Side-chain changes in a minibinder against a RiboL-PSP-HEPN domain-containing protein

Target, a RiboL-PSP-HEPN domain-containing protein or one domain of it: MKSIDSVQLFQKIDSVISDIKSFTLPQSATTYLAKFLVVYICGIYEEIIESTITEMVKNLNKNEVSNFVKKSLDKLFRNPNMDKIIELFSMFENQTWMAELKNLSQSSKTALNSIVENKNSLAHGQSLSMMTISDIENYYIQSKIVIEKIDDLLLQ

Starting binder, 93 residues: MSDEYEKLMKKFLKMARIILKMLKKEKKKKKKNRDDGDDPDDDELEEILELAKKVTKLVSNMLGAFRSRFGRRSGDDDDDDFLFAIKLLLKLQ

Here is the predicted structure of the unmutated complex.
Amino acid sequence: MKSIDSVQLFQKIDSVISDIKSFTLPQSATTYLAKFLVVYICGIYEEIIESTITEMVKNLNKNEVSNFVKKSLDKLFRNPNMDKIIELFSMFENQTWMAELKNLSQSSKTALNSIVENKNSLAHGQSLSMMTISDIENYYIQSKIVIEKIDDLLLQ
Amino acid sequence: MSDEYEKLMKKFLKMARIILKMLKKEKKKKKKNRDDGDDPDDDELEEILELAKKVTKLVSNMLGAFRSRFGRRSGDDDDDDFLFAIKLLLKLQ
Repeated sequence: MKSIDSVQLFQKIDSVISDIKSFTLPQSATTYLAKFLVVYICGIYEEIIESTITEMVKNLNKNEVSNFVKKSLDKLFRNPNMDKIIELFSMFENQTWMAELKNLSQSSKTALNSIVENKNSLAHGQSLSMMTISDIENYYIQSKIVIEKIDDLLLQ
Repeated sequence: MSDEYEKLMKKFLKMARIILKMLKKEKKKKKKNRDDGDDPDDDELEEILELAKKVTKLVSNMLGAFRSRFGRRSGDDDDDDFLFAIKLLLKLQ
């Protein structure tokens, strides 16, 4: 992973997970912390993808383009499941990038989609299956592979 | 877009209040056991208080990070509700 910002953002997720696991709390409280964690991870993934694209564009040394791209992504890019990522990256028209994203393991793609789906269910007030912190950590470990690939592709 | 993030922010506020109530209830439960002749030492009571502070700080940090993204994206005027949630979480400290 090539972006310093991306490394620092992943470290924030790691720190939150470590803190939650160190707490001795009733299960009902950890259930609510799990819900916070899902939304937090999804937001961090949005930030990593946006900042990595912006960093790539900034290397072209044209600030007006970088600012336009950043503001456009801030308004338009949401809920970074695999379909949204593929839709976004199709706009770059790079067939090698698309092939590498589509060839990612099914477990990493499913984990990413699960995080985004759980965040969307919370936003819409739908009832969720109880997820443990351990369940979310497993989804995070698998789904971050997608985000790391994006960073690698964009910042070659 | 703003409407979806506003709904999520209000749900976060509600969940944060529930977590704080659970921590306060746990603190009262330990204090009651002390009064009933079970005598937890001062270190046990201090550990519960420090745990409550750590959880409050963690939830406040996660809410702060979400607020930063929400403010950048929407230009929405819901900042007062978000600041109120942060102030409530900090009062548990």

The site centred on a largely helical, hydrophobic face of the target that included Phe23, Leu25, Tyr32, Leu33, Phe36, Val39 and Tyr40. Beside it lay a charged region formed by target Glu46, Glu47, Glu50 and Arg78. The binder's first helix ran from target Leu122 and Ala123 toward Ala29, and its second helix ran from target Phe23 to the glutamates.

All structures and effects on binding were estimates from a prediction model, and none was measured. Each variant was built on the incumbent, meaning the best design up to that point, and compared with it. Changes were always in the binder.

The first variant changed Lys11, which only grazed target Leu122 and Gly125, to Gln. This left the design a stronger predicted binder, and it became the incumbent. The pose shifted, with Gln11 lying against target Tyr32 and Phe36 and hydrogen bonding to Lys35, while binder Phe12 lost contact with target Val39. A neutral amide probably suited the neighbourhood of a target lysine better than another positive charge did.

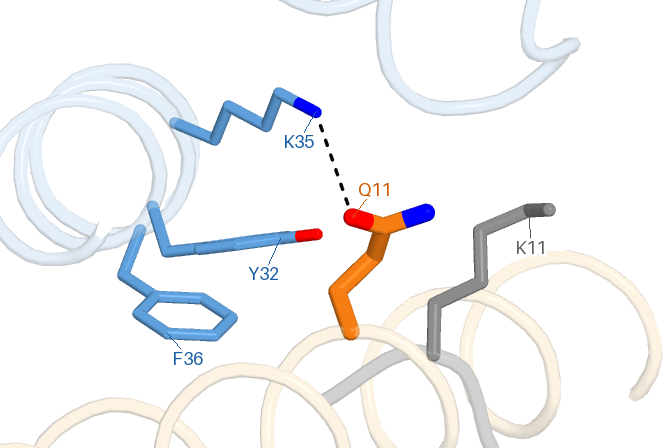
Lys11 to Gln, with the old side chain in gray, the new one in orange, and target Tyr32, Lys35 and Phe36 in blue. Throughout, dashed lines are the polar contacts of just the one model drawn; the text goes by what most predictions agree on, which may be fewer bonds.

Leu58, which sat on the second helix against target Val16, Asp19, Ile20 and Phe23, was changed to Tyr. The resulting binder was predicted to grip the target far less firmly than the incumbent and was set aside. It could not be placed on the target with confidence. A rigid ring with a polar hydroxyl may have fitted poorly in this mostly nonpolar recess.

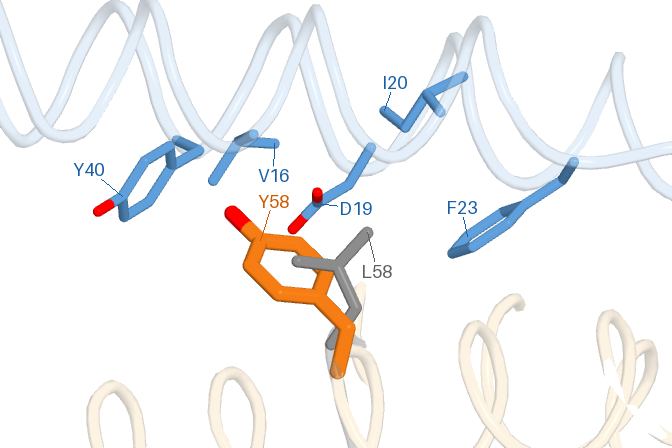
Leu58 to Tyr, with target Val16, Asp19, Ile20, Phe23 and Tyr40.

Val55, a turn earlier and in contact with target Phe23 and Leu25, was changed to Ala. Introducing alanine sharply lowered the predicted affinity, so valine stayed. No reliable pose emerged. A lone methyl group was presumably too small to fill the space against those hydrophobic side chains.

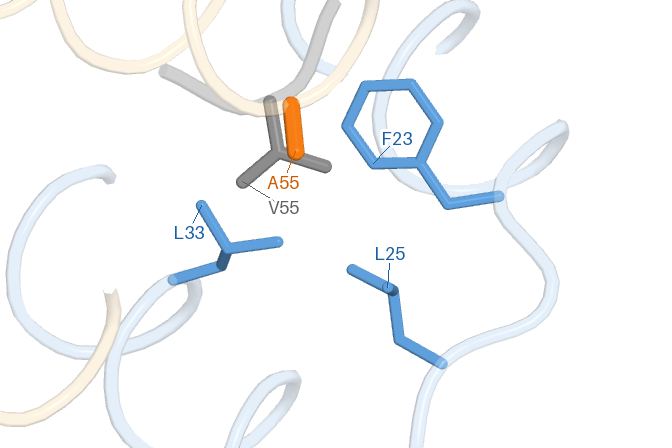
Val55 to Ala, with target Phe23, Leu25 and Leu33.

The next variant combined Lys7 to Met, Ile18 to His, Leu51 to Ile and Val59 to Ile. On the first helix, Lys7 had brushed target Ala123 and His124, and Ile18 had rested on target Ser28, Ala29 and Tyr32. On the second, Leu51 had met target Phe23 and Leu25, and Val59 target Phe36. The changes left the design a weaker binder in the model and were dropped. Met7 reached target Ala123 and Ile59 retained target Phe36, but His18 kept only target Tyr32, and Ile51 scarcely reached target Thr24 and Leu25. Thinner packing may explain the decline, though no single change could be blamed.

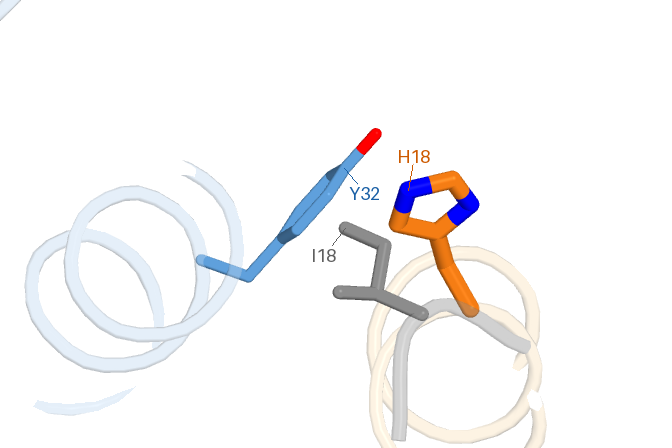
Ile18 to His, with target Tyr32.

Phe66, on the second helix against target Val39, was changed to Asp. This yielded a binder expected to hold the target much less firmly, and the incumbent stood. Its position on the target was uncertain. The likely cost was that of putting a short, charged group, which favors water, where an aromatic ring had covered a nonpolar surface.

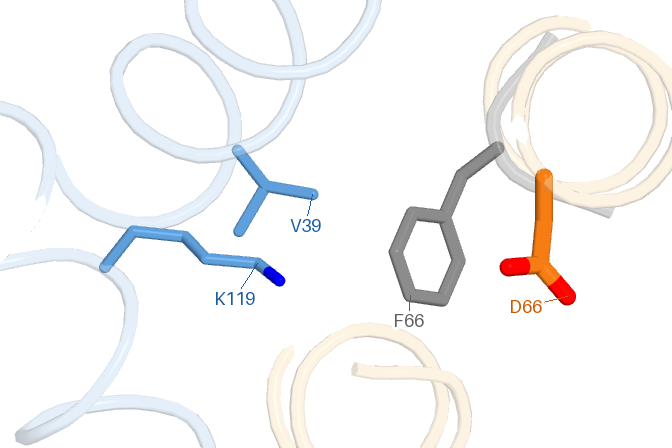
Phe66 to Asp, with target Val39 and Lys119.

Leu58, still against target Val16, Asp19, Ile20 and Phe23, was next changed to Met. Introducing methionine kept the computed affinity about the same, and leucine was retained. Met58 touched target Val16, Ile20 and Phe23, and reached Leu33 in place of Asp19. A flexible nonpolar chain apparently could adapt to this recess where tyrosine could not.

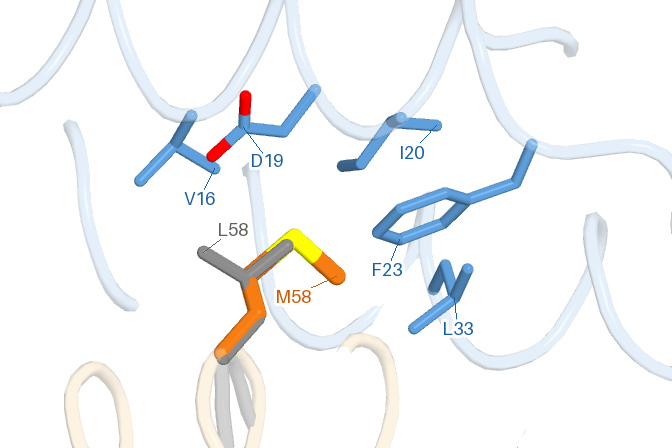
Leu58 to Met, with target Val16, Asp19, Ile20, Phe23 and Leu33.

Phe12, on the first helix and in only marginal contact with target Phe36, was changed to Leu. This made the design a far stronger predicted binder and the new incumbent. The pose shifted again, and Leu12 settled against target Phe36 and Val39. Binder Leu8 exchanged target Phe36 for Lys119, Leu122 and Ala123, while binder Gln11 lost its packing against target Tyr32 and Phe36. The smaller leucine plausibly let the helix seat more snugly than the ring had allowed.

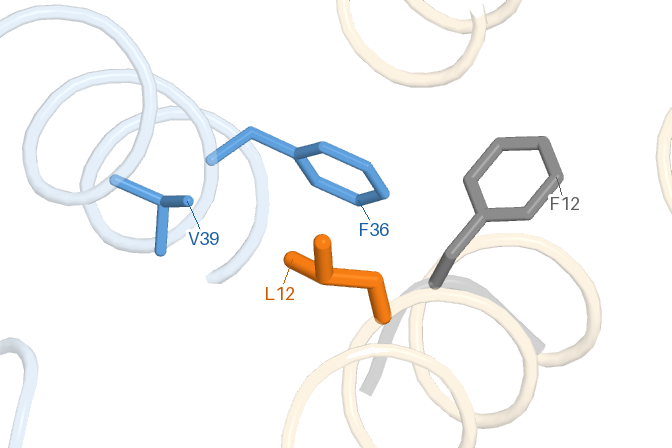
Phe12 to Leu, with target Phe36 and Val39.

Ala16 to Gly, Val55 to Ile, Phe66 to Gln and Phe70 to Leu were then made together. Ala16 had grazed target Phe36, Val55 had touched target Phe23 and Leu25, Phe66 had covered target Val39, and Phe70 had no consistent partner. The resulting binder was modelled as gripping far less firmly and was discarded. With no dependable pose, contacts could not explain the result. A helix loosened by glycine, crowding at position 55 and polarity at position 66 were all possible causes.

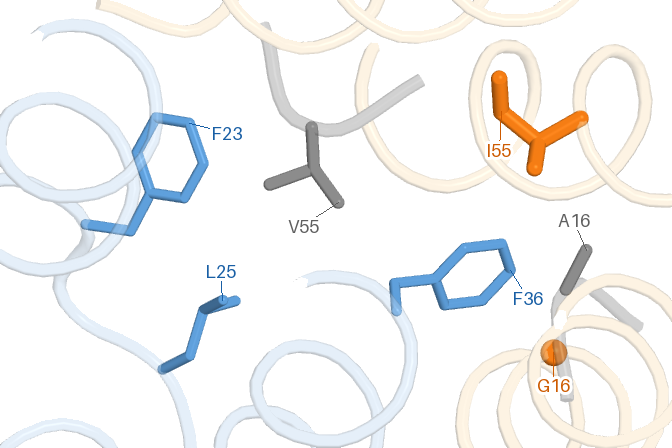
Val55 to Ile and Ala16 to Gly, with target Phe23, Leu25 and Phe36.

Ile18, which now leaned on target Tyr32, was changed to Gly. Removing the side chain kept the predicted affinity roughly level, and the incumbent remained. Gly18 hardly reached the tyrosine, suggesting that this contact contributed little in the current pose.

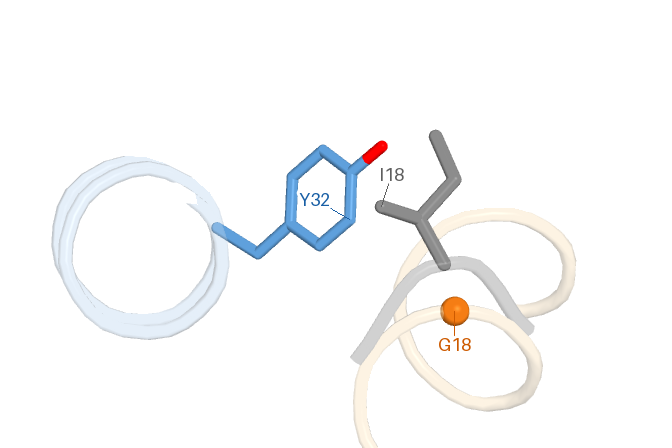
Ile18 to Gly, with target Tyr32.

Another variant joined Met1 to Ser, Leu8 to Ile and Lys54 to Arg. Met1, in the terminal loop, had skimmed target Arg78; Leu8 had contacted target Val39, Lys119, Leu122 and Ala123; and Lys54 had lain on target Phe23. The changes left the design a stronger binder by prediction, and all were carried forward. Arg54 kept target Phe23 while adding a salt bridge to Asp19 and a hydrogen bond to Ser22. Ile8 gave up only target Val39, Ser1 remained marginal, and binder Glu4 and Lys7 gained contact with target Ala123. The polar bonds of arginine's longer side chain offered a plausible explanation, although that change was not tested alone.

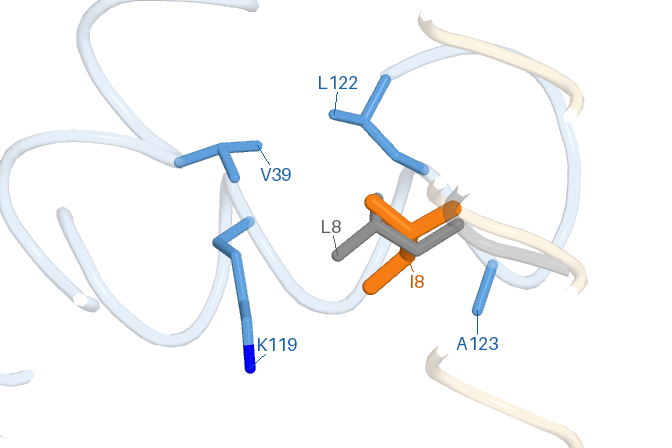
Leu8 to Ile, with target Val39, Lys119, Leu122 and Ala123.

Ser1 to Glu, Glu4 to Asn, Leu12 to Val and Arg73 to Asp came next. Ser1 had grazed target Arg78, and binder Arg73 had lain against that same residue despite their like charges. Glu4 had touched target Ala123, and Leu12 target Phe36 and Val39. This yielded a binder predicted to hold on far less firmly, which was not kept. No trustworthy placement was found. Valine may have been too short at position 12, or the new carboxylates may have been repelled by the target's glutamates.

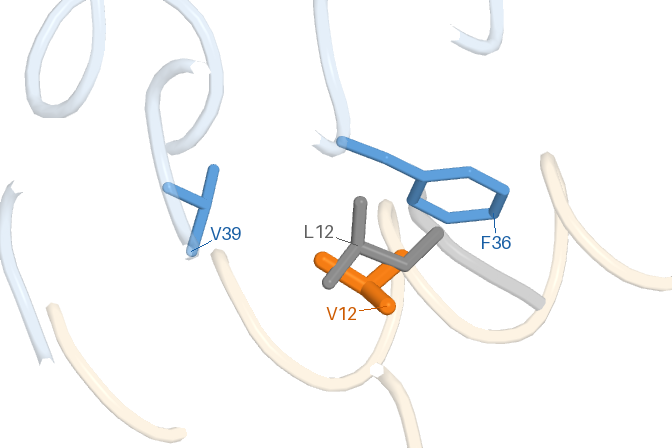
Leu12 to Val, with target Phe36 and Val39.

The following variant carried Lys7 to Gly, Met15 to Ile, Arg54 to His and Leu58 to His. Lys7 had touched target Ala123, and Met15 target Tyr32 and Lys35. Arg54 had engaged target Asp19, Ser22 and Phe23, and Leu58 target Val16, Ile20 and Phe23. Introducing the set greatly lowered the expected affinity, and the incumbent was unchanged. The pose was unresolved, as was the cause. Histidine probably could not reproduce the salt bridge at position 54, and at position 58 it brought a polar ring, as tyrosine had.

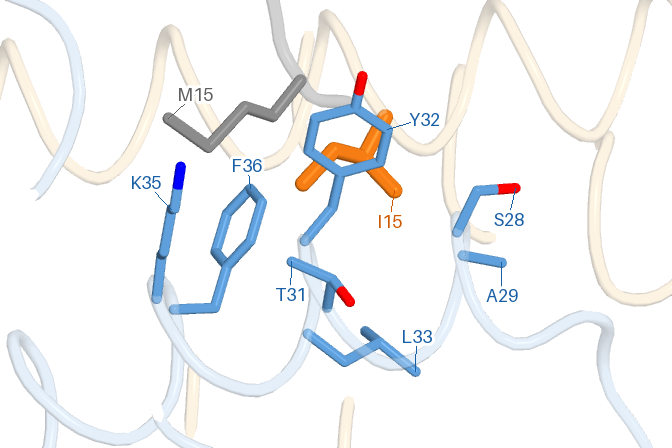
Met15 to Ile, with target Ser28, Ala29, Thr31, Tyr32, Leu33, Lys35 and Phe36.

Leu12 to Met, Leu23 to Ile and Leu63 to Met were tried together. Leu12 had rested on target Phe36 and Val39, Leu23 had just reached target Leu25, and Leu63 had met target Phe36. The changes left the design about an equally good binder in the model and were not adopted. Both methionines preserved the leucines' contacts, Ile23 lay against target Leu25, and binder Met15 gained target Leu122. The surface around target Phe36 seemed to accept flexible nonpolar chains of about leucine's size.

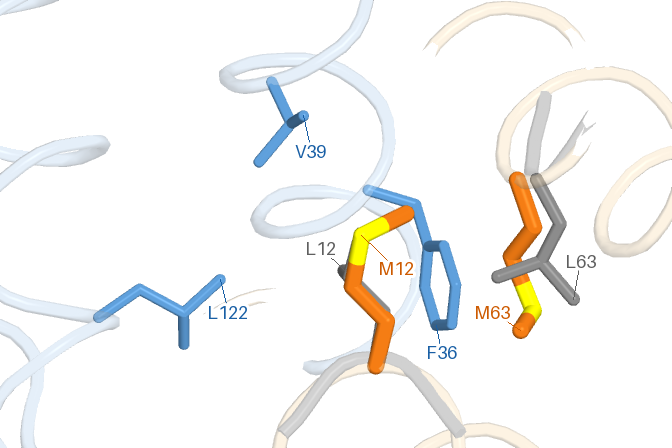
Leu12 to Met and Leu63 to Met, with target Phe36, Val39 and Leu122.

A further variant combined Leu12 to Ala, Ala16 to Gly, Val55 to Arg and Leu63 to Ala. Leu12, Leu63 and, faintly, Ala16 had all touched target Phe36, with Leu12 also on target Val39, while Val55 had faced target Phe23 and Leu25. The resulting binder had a far weaker computed grip and was set aside. It could not be positioned reliably. Stripping away cover from target Phe36 and forcing a large charged group into a hydrophobic contact could each have contributed.

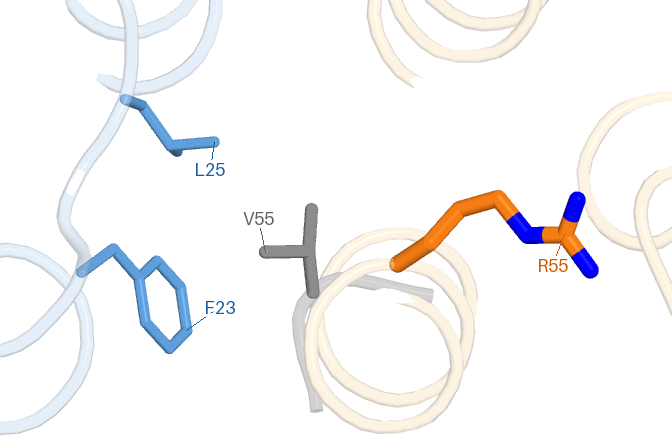
Val55 to Arg, with target Phe23 and Leu25.

Tyr5 to Asp, Ile19 to Leu, Met22 to Ile and Phe70 to Ser were made together. Tyr5 had brushed target Glu46 and Arg78, Ile19 had touched target Tyr32 and Leu33, Met22 had lain on target Ser28, Ala29 and Tyr32, and Phe70 had no steady contact. Introducing these changes raised the predicted affinity, and the variant became the incumbent. Asp5 formed a salt bridge with target Arg78, Leu19 met target Ala29 and Leu33, and Ile22 added target Pro26, which binder Glu26 also reached. Ser70 still lacked a partner. Charge pairing at one end of the first helix and adjusted packing at the other may both have helped.

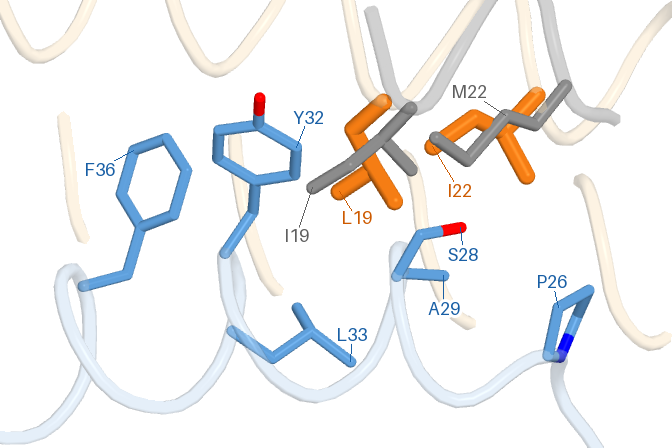
Met22 to Ile and Ile19 to Leu, with target Pro26, Ser28, Ala29, Tyr32, Leu33 and Phe36.

This variant was the best overall, with predicted binding far stronger than at the start. It carried Met1 to Ser, Tyr5 to Asp, Leu8 to Ile, Lys11 to Gln, Phe12 to Leu, Ile19 to Leu, Met22 to Ile, Lys54 to Arg and Phe70 to Ser.

Final binder: SSDEDEKIMKQLLKMARILLKILKKEKKKKKKNRDDGDDPDDDELEEILELAKRVTKLVSNMLGAFRSRSGRRSGDDDDDDFLFAIKLLLKLQ

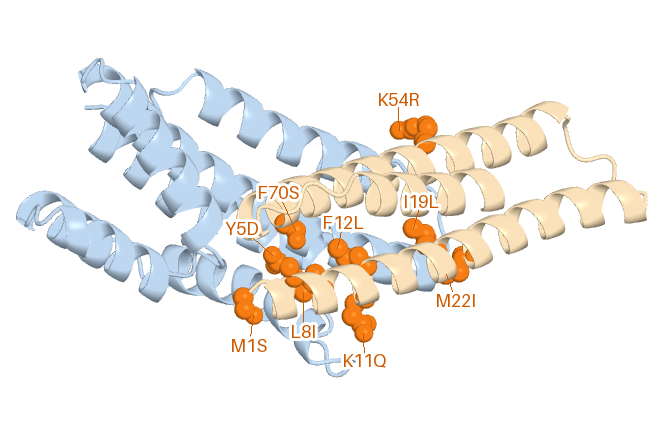
The final complex, with the target in pale blue, the binder in pale orange, and side chains that differ from the start as orange spheres.

The predictions favored a binder that covered the target's hydrophobic face with nonpolar side chains of closely matched size. Single changes supported leucine over phenylalanine at binder position 12, against target Phe36 and Val39; valine at 55 and leucine or methionine at 58, around target Phe23; phenylalanine at 66, on target Val39; and glutamine over lysine at 11. Nonpolar residues at binder positions 8, 15, 19, 22, 51, 59, 62 and 63 extended the modelled surface, whereas the side chain at 18 appeared dispensable.

At the rim, the predictions favored complementary charges, with binder Asp5 facing target Arg78 and binder Arg54 facing target Asp19, although each arrived with other changes. Binder Arg69, Arg72 and Arg73 paired with the target's glutamates. The clearest things to avoid were a polar ring at 58, a smaller residue at 55 and a negative charge at 66. Short side chains at 12, glycine at 16 and larger residues at 55 also looked unfavorable, but were seen only in combinations.